# Designing a minibinder for Escherichia coli YpdC

The target is the HTH araC/xylS-type domain of YpdC, an uncharacterized HTH-type transcriptional regulator.

Target sequence: HSICNWVQDNYAQPLTRESVAQFFNITPNHLSKLFAQHGTMRFIEYVRWVRMAKARMILQKYHLSIHEVAQRCGFPDSDYFCRVFRRQFGLTPGEYSAR

Starting binder: QIELVIRKTPDELRIRVSRDGRAEEMSVPFSPKKAAFGLRMARNVVADLVNFFDDDFHRDDVDIVLNDDGSISVEAANGVTARVQ

Predicted structure:
């Protein structure tokens, strides 16, 4: 199932259920059904999860501002990025980068 | 020497990659009923964590299998030593 790998390789783009479904020539409802049948999370939760994993790598490998990391991972709002990051990893992006 | 350790719990795979006393860890949601999805996520996480230490590791350089008895088997290439905890 290549949609999951495609998200892994394209996480920085604007990704919606609708745009990804269009790219794979399926309906948005069909995409939702595939994730309900075969996945452990909804599509948009998967996209967010992937972006958080990539952000963690970028924070450790490069000396970028939190705003730049958020932008590179497809998050237009740095405050939202920090909140989601802390929820998933237990510390803020700034705390993680300083380690 | 890069070490990869995977631990299976009832609802996730805990993935730890370490080298020279430095380690990164991430958990992947996992269900035996939807194992293909979780194992795919896990292979991508392994690649991301190994690439903290080495830029040439790809998701296809690791293989993670759910065995019929419910255990996990892992094999990795390119200088990564893998085990299940």
């Amino acid at each position: 199932h290549s949609i999951c790998n495609w998200v892994q390789d394209n996480y920085a783009q604007p990704l919606t259920r609708e745009s990804v479904a269009q790219f794979f020539n399926i309906t948005p409802n069909h995409l939702s059904k595939l994730f309900a049948q075969h996945g452990t999370m909804r599509f948009i939760e998967y996209v967010r999860w992937v972006r958080m994993a990539k952000a963690r790598m970028i924070l450790q490998k490069y000396h970028l501002s939190i705003h730049e990391v958020a932008q590179r991972c497809g998050f237009p709002d740095s405050d939202y990025f920090c909140r989601v990051f802390r929820r998933q990893f237990g510390l803020t992006p700034g705390e993680y980068s300083a380690r | 020497q890069i070490e990869l350790v995977i631990r299976k719990t009832p609802d996730e795979l805990r993935i730890r990659v370490s080298r020279d006393g430095r380690a990164e860890e991430m958990s992947v949601p996992f269900s035996p009923k939807k194992a293909a999805f979780g194992l795919r996520m896990a292979r991508n996480v392994v690649a991301d964590l190994v690439n903290f230490f080495d830029d040439d590791f790809h998701r296809d350089d690791v293989d993670i299998v759910l065995n019929d008895d419910g255990s996990i088997s892992v094999e990795a290439a390119n200088g990564v030593t893998a085990r299940v905890q």

All structures and outcomes here are computed predictions, untested by experiment.

## 1. What do K34→I and N44→S do together?

The binder's loop residue K34 hydrogen-bonds to the backbone of target A36 and G39 and rests against H38 and G39. In binder helix 1, N44 hydrogen-bonds to target N5 and touches Q8.

Prediction: Computed binding goes down sharply from the start. No reliable bound structure emerges. Lost hydrogen bonds could be responsible, but the two mutations cannot be separated.

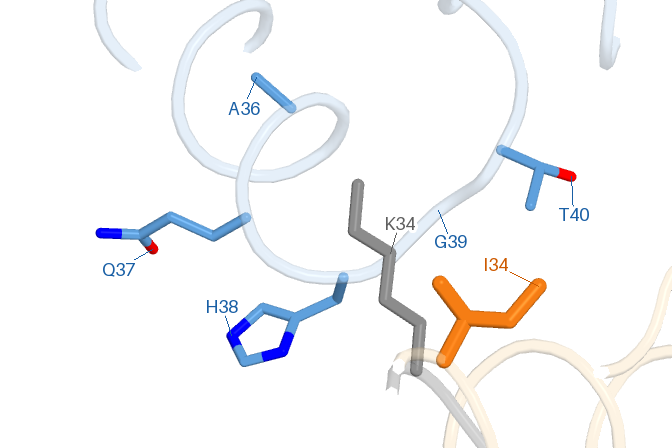
K34→I beside target A36 through T40, with the old side chain gray, the new one orange and target residues blue. Throughout, dashed lines are the polar contacts of just the one model drawn; the text counts only contacts that most of the models share.

## 2. What happens with D55→W?

D55, in a binder loop, forms a salt bridge with target K61.

Prediction: The effect is positive, and this design becomes the running best. W55 makes no lasting target contact, but binder D54 takes over the salt bridge. Binder M26 and L49 also gain contacts with target R56 and M57, respectively, so the benefit may be indirect.

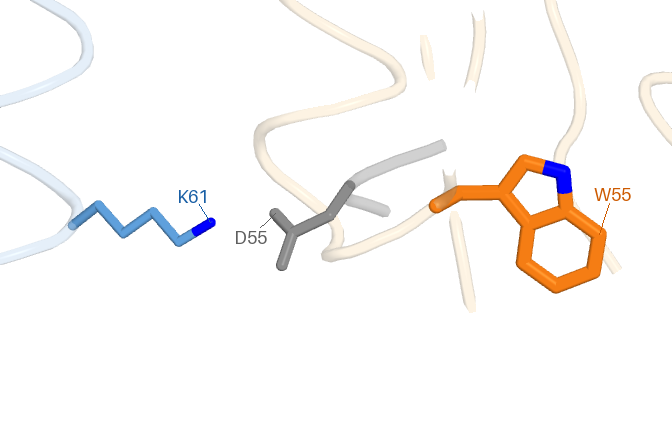
D55→W beside target K61.

## 3. How do K34→D and D48→T fare?

Binder K34 holds the backbone of target A36 and G39. D48, in helix 1, lies against target K54 and M57, forming a salt bridge with the lysine.

Prediction: The calculation strongly disfavors the pair and cannot place the binder reliably. Aspartate cannot donate lysine's hydrogen bonds, and threonine lacks the charge for a salt bridge; either loss might matter.

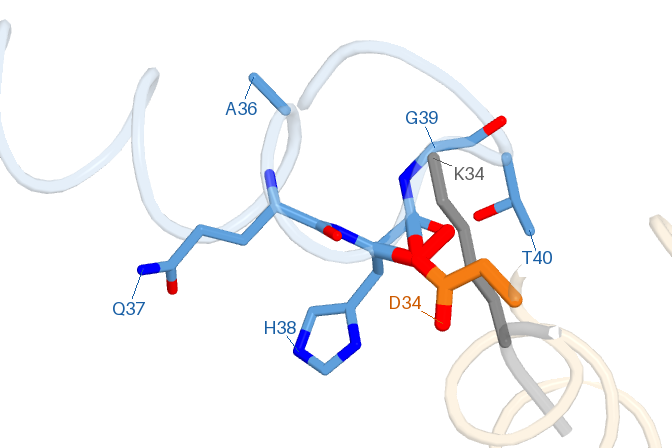
K34→D beside target A36 through T40.

## 4. What does N44→H change?

Binder N44 hydrogen-bonds to target N5 and sits against Q8.

Prediction: Computed binding goes down. Histidine keeps both interactions and adds packing against target N5, so the contacts do not explain the decline. Design 2 remains the running best.

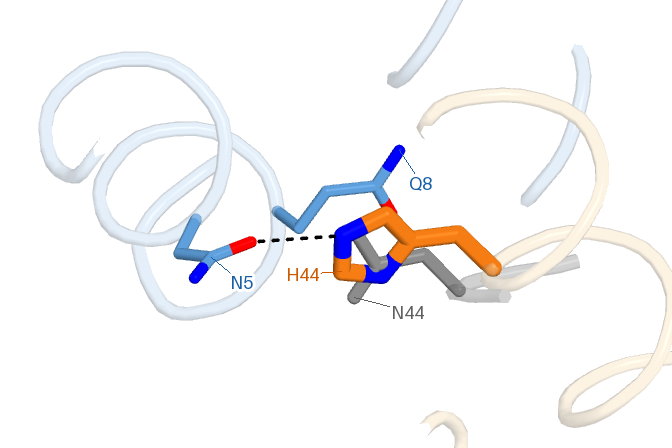
N44→H with target N5 and Q8.

## 5. What comes of F52→V with W55→D?

F52, in binder helix 1, touches target Q60 and K61, while W55 has no stable partner on the target.

Prediction: The pair is favored by the calculation and becomes the running best. V52 nestles against target M57 and Q60, and D55 recovers its salt bridge with K61. Binder D54 switches to a backbone hydrogen bond with that lysine, binder E24 reaches target Q60, and binder L49 leaves target M57.

Because position 55 has reverted, F52→V alone accounts for the gain over the start. A compact hydrophobic side chain may fit here more comfortably than an aromatic ring.

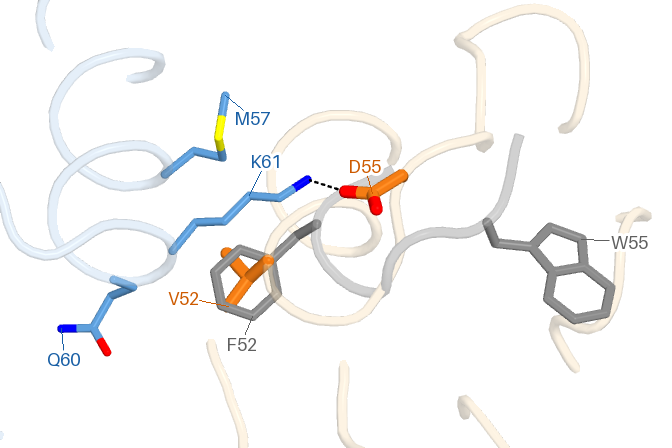
F52→V and W55→D with target M57, Q60 and K61.

## 6. What if M41→D accompanies N44→H?

Binder M41, in helix 1, lies against target M41, Y46 and W49. Binder N44 meets target N5 and Q8.

Prediction: The effect is strongly negative. H44 keeps those partners. D41 hydrogen-bonds to target Y46 but loses target M41, while binder F37 loses target T40, M41 and Y46. A charge in this hydrophobic patch probably adds to the cost seen with N44→H alone.

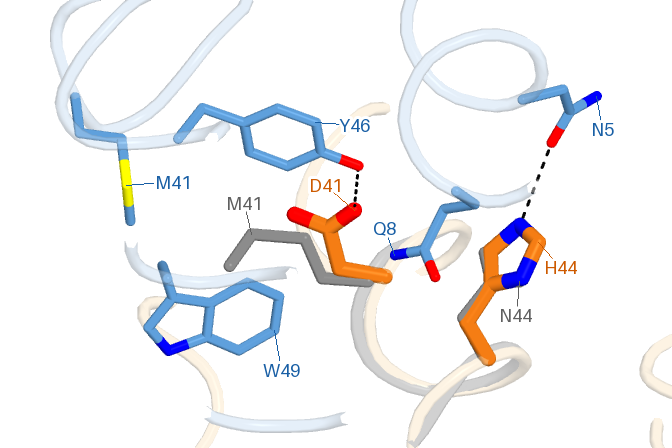
M41→D and N44→H with target N5, Q8, M41, Y46 and W49.

## 7. What does R59→A do?

From a binder loop, R59 touches target N5 and forms a salt bridge with D9.

Prediction: Computed binding goes down steeply. Alanine keeps neither contact, apparently leaving an important charge pair broken. Binder R40 replaces N44 in hydrogen-bonding to target N5, and binder D48 loses target M57.

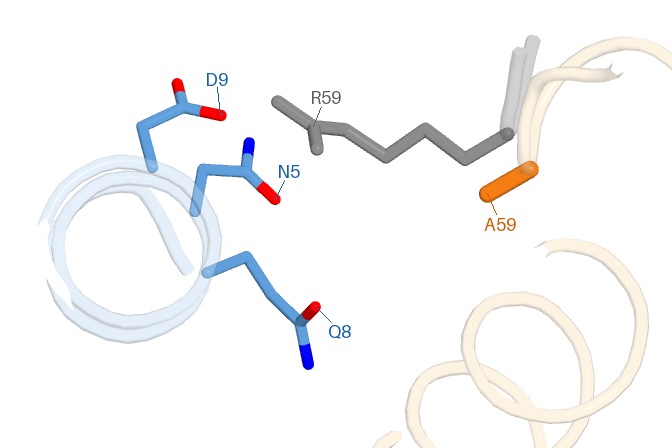
R59→A with target N5, Q8 and D9.

## 8. How does M41→K fare?

Binder M41 occupies the patch formed by target M41, Y46 and W49.

Prediction: This mutation is expected to be very harmful, and no dependable complex is found. Lysine is long and flexible like methionine, so the likely problem, as with aspartate, is burying a charge.

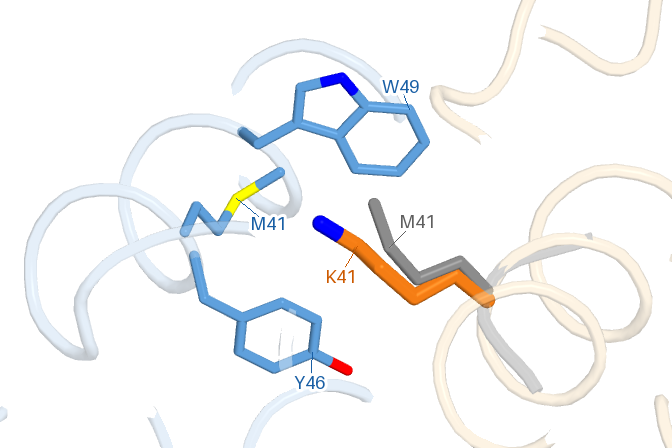
M41→K overlaid on the running best's pose, with target M41, Y46 and W49.

## 9. What happens with R59→K?

Binder R59 pairs its positive charge with target D9 and leans on N5.

Prediction: The swap is heavily disfavored. K59 hydrogen-bonds to target N5 but makes no salt bridge. Binder N44 loses its hydrogen bond to N5, and binder M26 and D48 lose target R56 and M57, respectively. Charge alone seems insufficient without arginine's reach and broad guanidinium group.

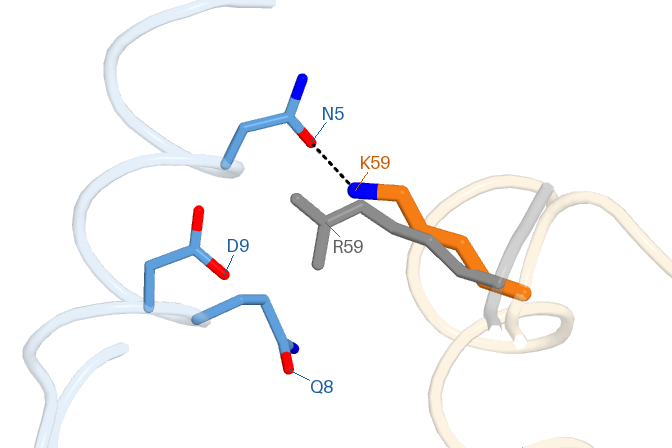
R59→K with target N5, Q8 and D9.

## 10. What follows from K34→N and D55→E?

Binder K34 hydrogen-bonds to target A36 and G39, and binder D55 pairs with target K61.

Prediction: The effect is negative. N34 only touches target T40. E55 rests against K61 without a salt bridge, and binder D54 loses its backbone hydrogen bond there. Both sites give up polar interactions, so either may contribute.

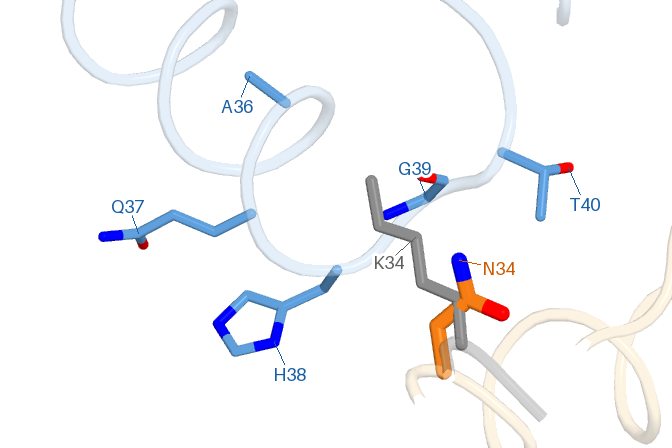
K34→N beside target A36 through T40.

## 11. How about R40→K with N51→V?

Both sit in binder helix 1, where R40 touches target N5 and N51 makes a backbone hydrogen bond with target K61.

Prediction: Computed binding goes down substantially. K40 shifts to target H1, while V51 keeps the hydrogen bond and adds packing against K61. Binder F37 loses target T40, and binder D54 loses its bond to K61. These changes could reflect a shifted helix, but neither mutation can be singled out.

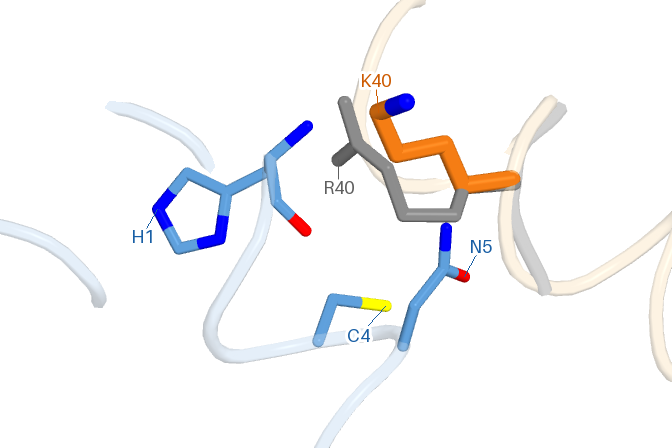
R40→K with target H1, C4 and N5.

## 12. What does F37→E change?

F37, in binder helix 1, is surrounded by target C4, F35, H38, G39, T40, M41 and Y46.

Prediction: The calculation strongly disfavors it. Glutamate retains only target G39 and T40. Binder K34 loses target H38, and binder M41 trades target M41 for T40. A carboxylate is probably a poor substitute for a ring in this largely nonpolar pocket.

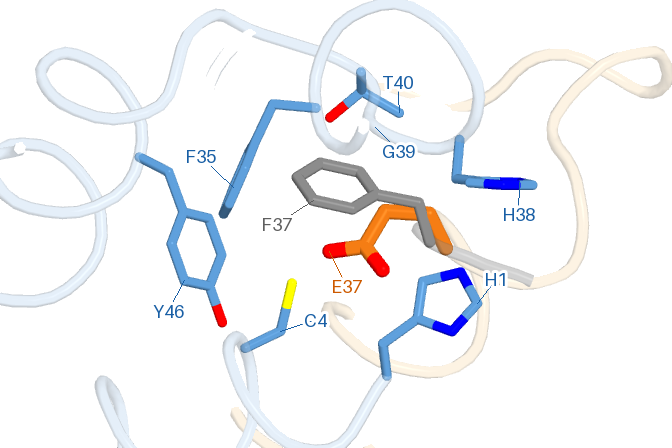
F37→E with target residues including C4, F35, G39, T40 and Y46.

## 13. What do N44→R and D55→P do together?

Binder N44 hydrogen-bonds to target N5, and binder D55 forms the salt bridge with target K61.

Prediction: The effect is very negative, and the binder's placement is uncertain. Arginine might crowd its site, while proline removes a charge and restricts the loop; their separate effects are unknown.

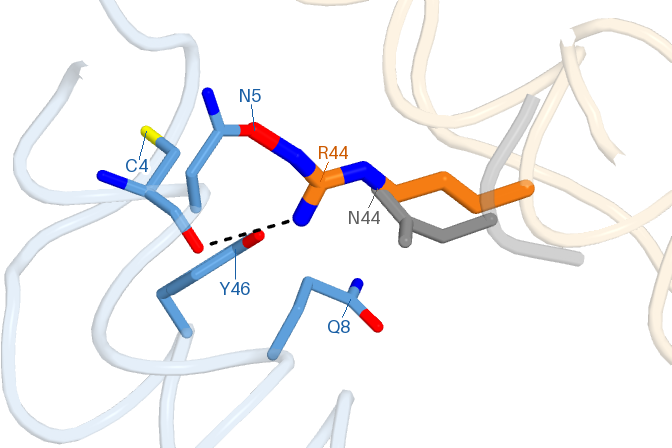
N44→R with target C4, N5, Q8 and Y46.

## 14. What comes of R40→G?

Binder R40 rests against target N5.

Prediction: The mutation is predicted to be harmless, with computed binding about unchanged. Glycine makes no lasting target contact, suggesting that the arginine contributes little. Design 5 stays the running best.

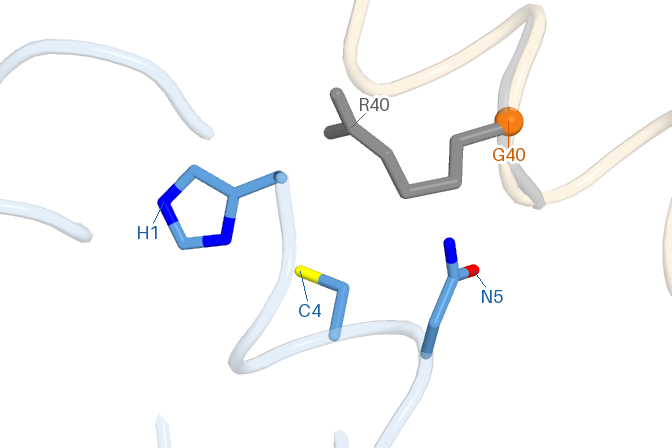
R40→G with target H1, C4 and N5.

## 15. How do S27→T and N51→D fare?

S27, in binder strand 3, only grazes target W49. Binder N51 has a backbone hydrogen bond with target K61.

Prediction: Computed binding goes down. T27 remains peripheral, while D51 keeps the hydrogen bond, packs against target M57 and K61, and adds a salt bridge with K61. Binder D54 loses its bond to that lysine, but the contacts offer no clear explanation.

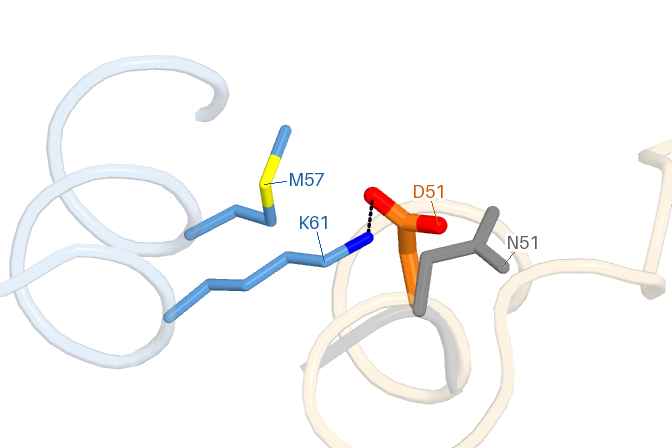
N51→D with target M57 and K61.

## 16. What does R59→L do?

Binder R59 combines packing against target N5 with a salt bridge to D9.

Prediction: Leucine is strongly disfavored and holds neither partner. Binder N44 and D54 lose their hydrogen bonds to the target, and binder D48 loses target M57. As with alanine and lysine, the missing salt bridge is the likely cause.

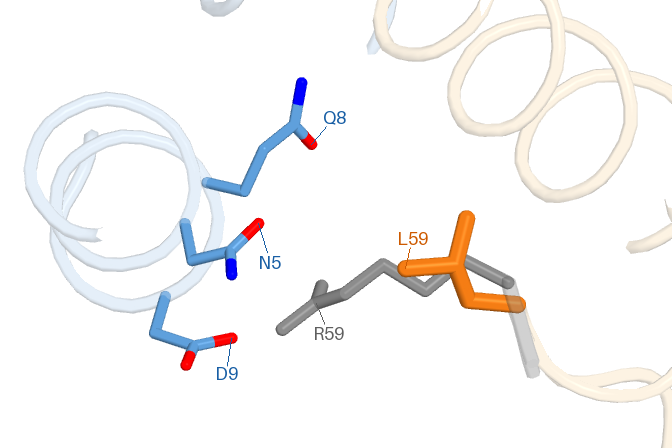
R59→L with target N5, Q8 and D9.

## 17. What happens with D48→M and V52→E?

Binder D48 pairs with target K54 and touches M57, while binder V52 sits against target M57 and Q60.

Prediction: The pair is predicted to be very harmful. M48 contacts target A53, K54 and M57 without a salt bridge, and E52 only skims the surface. Binder E24 moves its hydrogen bond from target Y96 to Q60, and binder N51 loses its bond to K61. Lost charge pairing and poorer hydrophobic packing may both contribute.

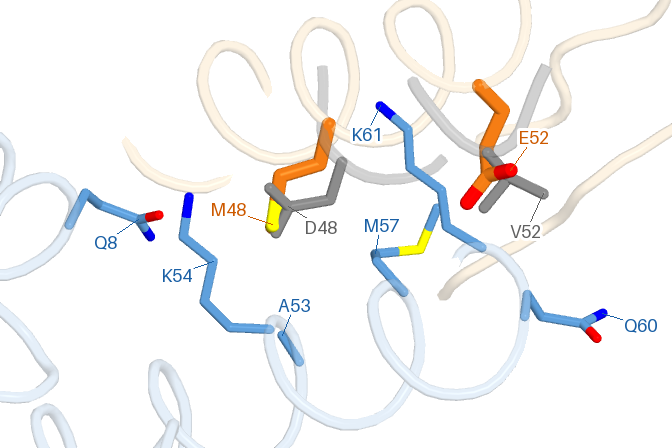
D48→M and V52→E with target residues including K54, M57 and Q60.

## What this target wants from a binder

The best overall is design 5, whose only net mutation is F52→V. Its predicted binding is far better than the start's, with a confidently modelled interface.

Final binder: QIELVIRKTPDELRIRVSRDGRAEEMSVPFSPKKAAFGLRMARNVVADLVNVFDDDFHRDDVDIVLNDDGSISVEAANGVTARVQ

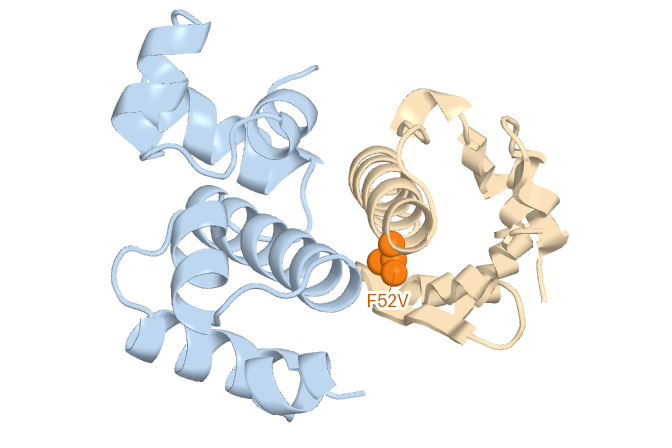
The final complex, with the target pale blue, the binder pale orange and the F52→V side chain as orange spheres.

The predictions favor a hydrophobic center. The binder's aromatic F37 fills the pocket around target F35 and Y46, its uncharged M41 meets target M41, Y46 and W49, and its M26, V28, P29 and V45 gather around target W49. At binder position 52, compact valine is preferred to phenylalanine.

Around that center, the calculations favor arginine at binder position 59, paired with target D9, and asparagine over histidine at 44. Binder K34, D48 and D55 also seem worth keeping for their polar contacts, although that evidence comes from paired mutations, and D55 proves replaceable in the starting design. Binder R40 appears dispensable.

The predictions argue against acidic residues at binder position 37, either charge at 41, and replacing R59, even with lysine.